Student: The target is the CBM20 domain of the Arabidopsis thaliana 4-alpha-glucanotransferase DPE2. The site mixes charged and hydrophobic side chains along exposed strands, so how can an antibody Fv cover it while replacing the hydrogen bonds that water supplies?

The target sequence is: SDQDDSVVVQFKICCPDIGEGTSVYVLGTPEKLGNWKVENGLRLNYVDDSIWEADCLIPKADFPIKYRYCKVQKEDSIGFESGGNRELSLHSIGSKQEYIVMSDGLFRAMPWRG

The starting Fv is: VH: QVQLQESGPGLVKPSETLSLTCTVSGFSILVSYLHWVRQAPGKGLEWLGVIRALGRKTYNTPFTSRLTISVDTSKNQFSLKLSSVTAADTAVYYCARSEENAIPHWGQGTLVTVSS VL: EIVLTQSPDFQSVTPKEKVTITCRASQSKYVEPHWYQQKPDQSPKLLIKHSYDLLSGIPSRFSGSGSGTDFTLTINSLEAEDAATYYCQQSYGYKVTFGQGTKLEIK

Modelled complex:
């Protein structure tokens, strides 16, 4: 099944100064990250100390993945972090690794010009 | 489709250990957020704890010394053990699965009575 | 830990009337409560997630609103089948908190 050919990925980000009614999502290339659409994206859980995280089961066939964190407000206001897409490939993990933690540091809040 | 079902003894003697199992289907237990919630007769819902990936657990504070939640992925089951029970532990016990911090999936519940 | 306080504990309501149940959180940040309906001898049923998002299959007479620390569940035209106990719920740092519940009865 797809579960036997999948990897559990924890996405973890520090995102300080979140306003009321705002949450943090991961959007990206796999279907499990919404294929870049917020309505299907991975909503993160607030833990403590400005840390947001969630676990996600991603089929190995979907790797390498590209993704970005974004702030989502009521009424579909979406604010992507600045900078380029983050990436994860399978060749950076061991042959028996079933769980990957992506400790991605700080939400990149620099202005983005696209 | 997502299903959860509690099983275990309905009667437990005081000072003994309450032990329940939840059998799940329709989702990957490996990545899920799996909860135990109880409800004493005529009372509100009381969350006991959650288990998630790599067996990581968070328990409701009053239960940290008595509660153990564990998972057996090969059997698609997760379990509750509550030690040193008293009559105050008499309740309907629910297993449940959360998504995005909400809890859309609940077992049917099983009544456990603590009585001598 | 976030504490949720519901109001009222109990309400007796005439059919077809508007019903409002409130849930007050002990803090304003990281709070978007979920709402559940529980009928006697049944498991809780999720109605609304994240304060306002009505789940598929739930009648449109149910709605949620609120901001800051004050959140409401509204039933715009009460039906007899809506007699139940209602709970709000929030997660914070993987810990789950339920409000104490609001019981609705039909007059």

Tutor: We can compare substitutions, numbering each chain sequentially. All structures and effects here are a structural model's predictions, plausible but untested by experiment.

Student: What happens with heavy Y to R at position 33 and A to P at position 53?

Tutor: Predicted binding is far weaker, so the starting design remains the parent sequence. Heavy Y33 hydrogen-bonds to the backbone of target D55, whereas arginine bonds to target N45. At heavy 53, contact moves from target Y99 to D55. Losing the backbone bond may matter, but the two substitutions cannot be separated.

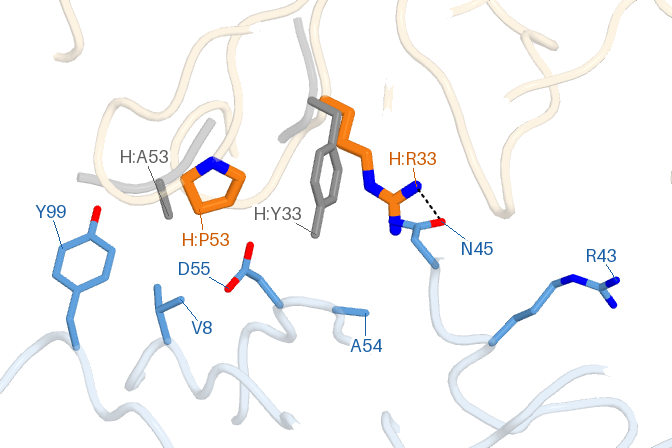
Heavy Y to R at 33 and A to P at 53, with old side chains gray, new ones orange, and target residues, including N45, D55 and Y99, blue. The close-ups each come from a single predicted structure, whose polar contacts are dashed; only those that persist from model to model count as bonds in the text.

Student: And heavy Y to W at position 33, A to P at position 53 and N to G at position 101?

Tutor: This mutant is predicted to impair binding severely. Tryptophan only grazes target N45 and D55, without tyrosine's backbone bond, and glycine gives up asparagine's hydrogen bond to target N45. Proline rests against target D55 and Y99, which apparently does not compensate.

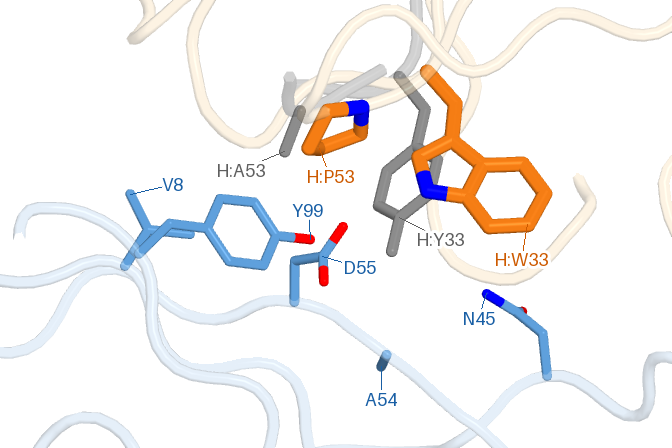
Heavy Y to W at 33 and A to P at 53, near target N45, D55 and Y99.

Student: What about heavy L to R at position 30 with light Y to L at position 30?

Tutor: Predicted binding is slightly stronger, and both enter the parent sequence. Heavy L30 hardly reaches target V8, while arginine lies against it and hydrogen-bonds to the backbone of target Q3. A long stem with a polar tip may suit that mixed surface. Light 30 keeps target Y46 but trades I18 and W52 for E20. Either substitution could supply the gain.

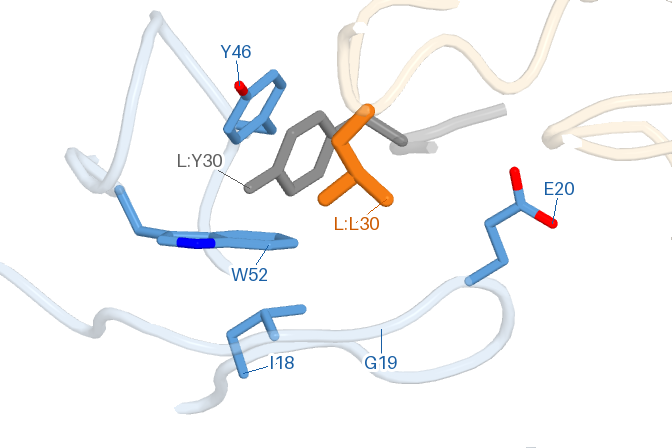
Light Y to L at 30, with target I18, E20, Y46 and W52.

Student: Suppose the light chain takes L to N at position 30 and Y to H at position 92?

Tutor: Predicted binding is essentially unchanged, so neither is kept. Asparagine retains contact with target Y46 but loses E20. Histidine still touches target Y46 and D48, and hydrogen-bonds to D48 where tyrosine bonds to D49, possibly an even exchange.

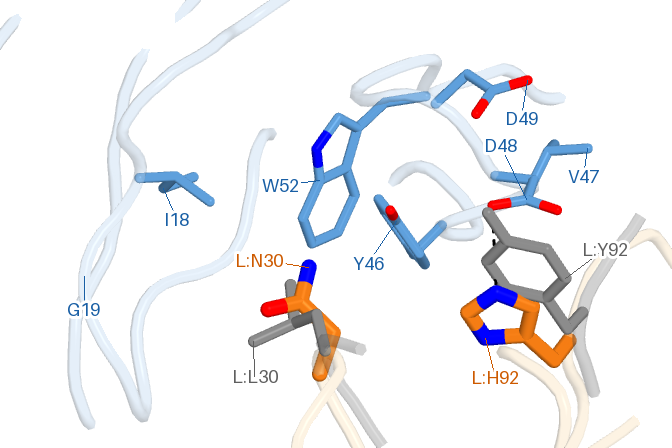
Light L to N at 30 and Y to H at 92, with target Y46, D48 and D49.

Student: How does heavy Y to W at position 33 fare with light K to V at position 29?

Tutor: The pair is predicted to destabilize the complex greatly. Tryptophan leans on target N45, and its bulkier ring does not reproduce the bond to the D55 backbone. Light 29 is peripheral either way, brushing target D49 before and E20 afterward, so tryptophan is the likelier cause, though unproven.

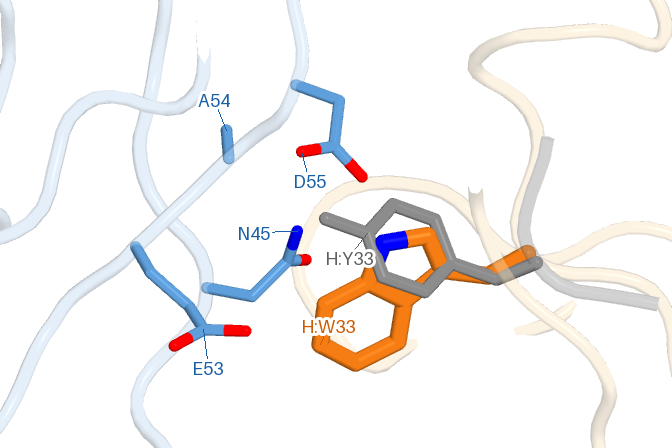
Heavy Y to W at 33, beside target N45, E53 and D55.

Student: What of heavy S to D at position 28 and light Y to K at position 92?

Tutor: Predicted binding stays about level, and the parent sequence stands. Heavy 28 only skims target L57 in either form. Lysine touches target D48 without a salt bridge, losing tyrosine's contact with Y46 and bonds to D49. Those losses may be cheap, or offset by a new salt bridge from heavy R30 to target D4.

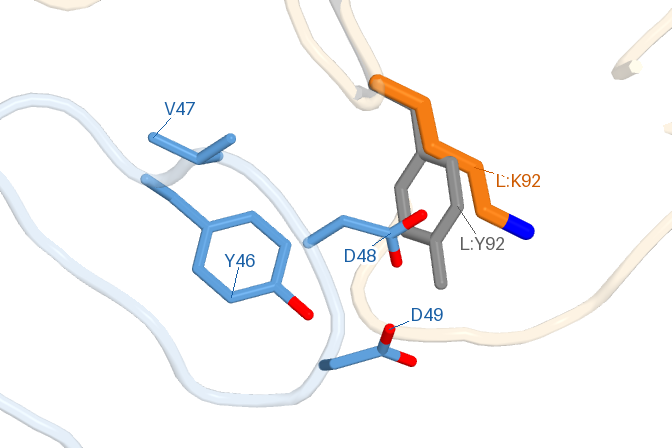
Light Y to K at 92, beside target Y46, D48 and D49.

Student: And heavy Y to W at position 33 with L to R at position 54?

Tutor: Predicted binding is weaker. Tryptophan contacts target N45 and E53 and hydrogen-bonds to D55, though no longer to its backbone. Arginine keeps leucine's contact with target Y99 and adds a bond to Q10. Meanwhile heavy R30 loses its bond to target Q3, so local gains can come with losses elsewhere.

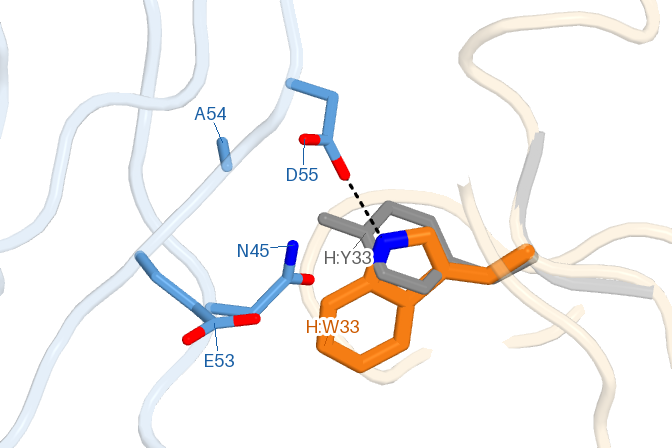
Heavy Y to W at 33, among target N45, E53, A54 and D55.

Student: What follows from heavy R to F at position 30, plus light S to F at position 91 and Y to Q at position 92?

Tutor: Together they are predicted to impair binding sharply. Heavy F30 touches target V8 and Q97, but its ring cannot replace arginine's hydrogen bond. Light 91 goes from grazing target V47 to having no lasting contact, and light Q92 keeps target Y46 while losing D48 and D49. Lost polar contacts or added bulk could be responsible.

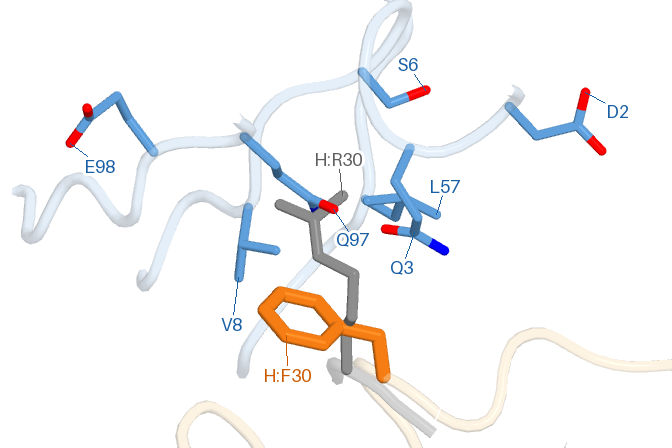
Heavy R to F at 30, with target Q3, V8 and Q97.

Student: How about heavy R to S at position 56 and light H to Q at position 50?

Tutor: The mutant's predicted binding is much weaker. Heavy R56 hydrogen-bonds to target Q10, which serine seems too short to reach. Glutamine preserves light H50's hydrogen bond to target R43 but not the close fit its ring offers. Heavy E100 also loses contact with that arginine, so both areas may contribute.

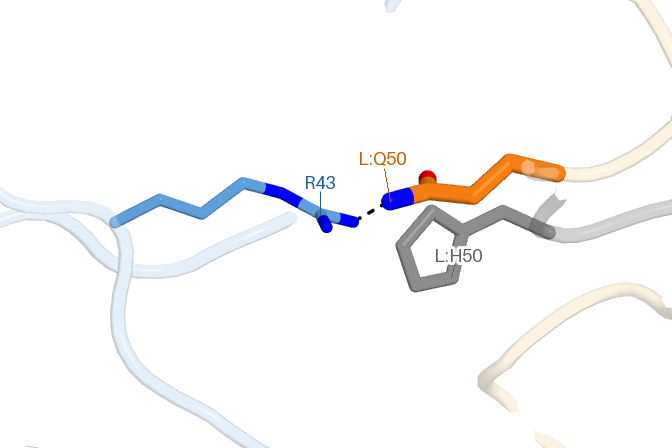
Light H to Q at 50, beside target R43.

Student: What about light Y to R at position 92 and G to N at position 93?

Tutor: They are predicted to stabilize the complex slightly, and both are carried forward. Arginine keeps tyrosine's contacts with target Y46 and D48, replacing the bonds to D49 with a salt bridge to D48. That pairing, absent with lysine, histidine or glutamine, may explain the gain. Light 93 bonds backbone to backbone with target V47 before and after.

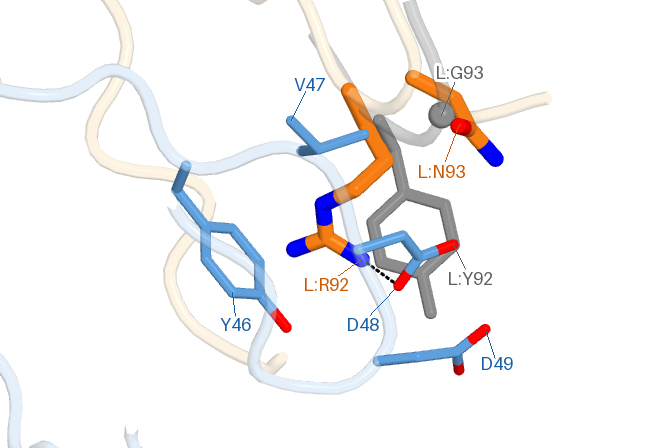
Light Y to R at 92 and G to N at 93, with target Y46, V47 and D48.

Student: And heavy I to L at position 29, Y to R at position 33 and L to I at position 54?

Tutor: This mutant is predicted to improve binding and becomes the parent sequence. Heavy 33 exchanges its bond to the target D55 backbone for a salt bridge with E53. Heavy 29 stays off the target, and heavy 54 still touches target Y99. In the earlier mutant with heavy R33, that arginine bonds to target N45 instead, so its value probably depends on surroundings that let it reach an acid. No mutant isolates it, however.

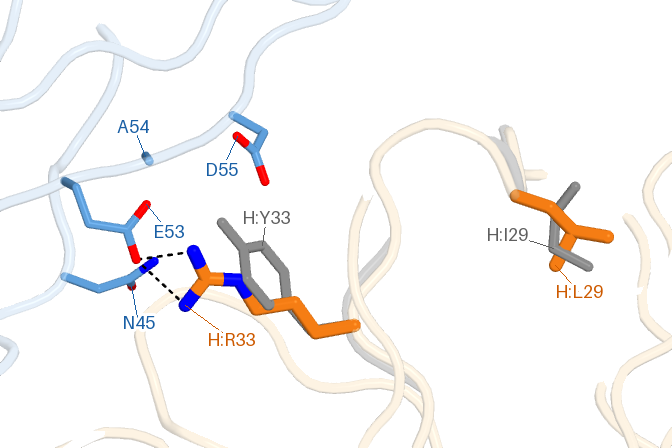
Heavy I to L at 29 and Y to R at 33, with target N45, E53 and D55.

Student: What does heavy A to P at position 53 do with light D to T at position 53?

Tutor: Predicted binding is a little stronger, and both are retained. Alanine touches target D55, while proline's ring also reaches Y99, perhaps filling space better. Heavy R56 gains a bond to target Q10, and light 53 has no lasting target contact either way. The same proline appears in two mutants with far weaker predicted binding, so any benefit is conditional or easily outweighed.

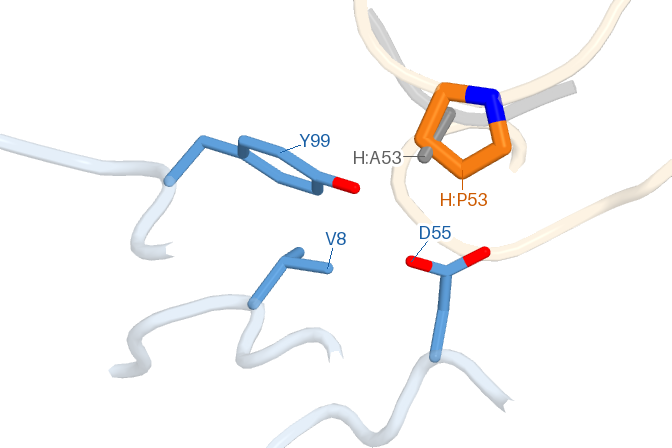
Heavy A to P at 53, near target V8, D55 and Y99.

Student: Suppose we take heavy R to L at position 30 and light N to G at position 93?

Tutor: These reversions are predicted to impair binding slightly. Arginine bonds to the backbones of target Q3, S6 and E98 and lies against V8, whereas leucine merely contacts Q3. Glycine preserves the backbone bond to target V47, which suggests that losing arginine matters more.

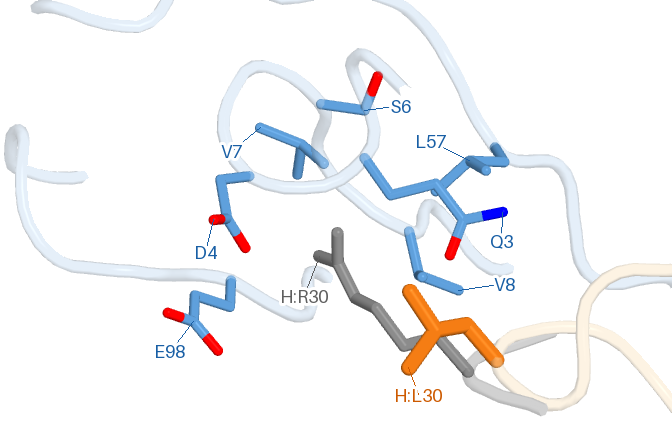
Heavy R to L at 30, with target Q3, S6, V8 and E98.

Student: And heavy I to F at position 54 with N to G at position 101?

Tutor: The complex is predicted to be strongly destabilized. Phenylalanine still meets target Y99. Glycine keeps a backbone bond to target N45, but loses asparagine's snug contact there and its bond to the Y46 backbone. Heavy R33 also loses its salt bridge to target E53, which heavy R52 takes up. Both mutants with heavy G101 fare badly, implicating the missing side chain without isolating it.

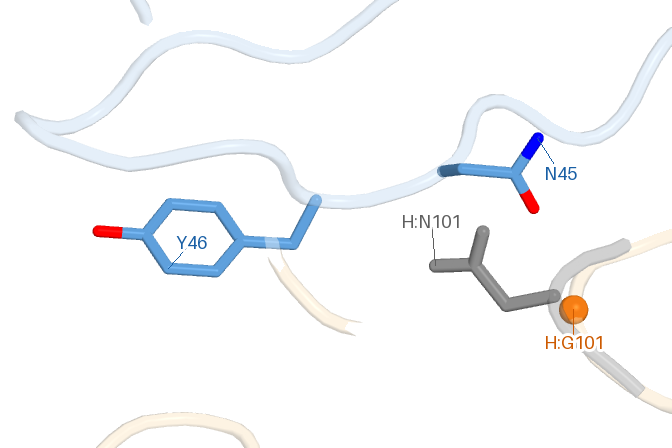
Heavy N to G at 101, beside target N45 and Y46.

Student: Which design comes out best overall?

Tutor: The current parent sequence, whose predicted binding is far stronger than the starting design's. It carries heavy L29, R30, R33, P53 and I54, with light L30, T53, R92 and N93.

Its sequence is: VH: QVQLQESGPGLVKPSETLSLTCTVSGFSLRVSRLHWVRQAPGKGLEWLGVIRPIGRKTYNTPFTSRLTISVDTSKNQFSLKLSSVTAADTAVYYCARSEENAIPHWGQGTLVTVSS VL: EIVLTQSPDFQSVTPKEKVTITCRASQSKLVEPHWYQQKPDQSPKLLIKHSYTLLSGIPSRFSGSGSGTDFTLTINSLEAEDAATYYCQQSRNYKVTFGQGTKLEIK

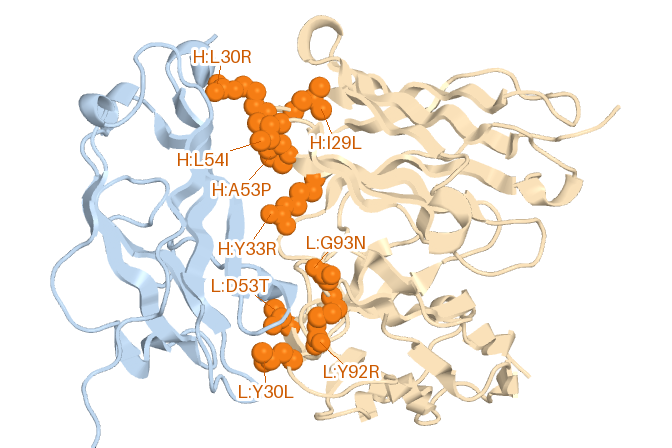
The final complex, with the target pale blue, the binder pale orange, and side chains that differ from the start as orange spheres.

Student: So what does this target want from a binder?

Tutor: The predictions favor arginines that reach specific partners: heavy 33 for target E53 and D55, light 92 for target D48, heavy 30 for the target backbone around Q3, and heavy 56 for target Q10. They favor compact nonpolar residues at heavy 53 and 54 against target Y99, asparagine at heavy 101 along target N45 and Y46, and histidine at light 50 against target R43. Light 93 contributes through its backbone, and light 30 appears tolerant.

They disfavor mutants with tryptophan at heavy 33, phenylalanine at heavy 30, heavy 54 or light 91, or shortened side chains at heavy 56 or 101. Each preference is inferred from combined substitutions, so it may shift with the surrounding sequence.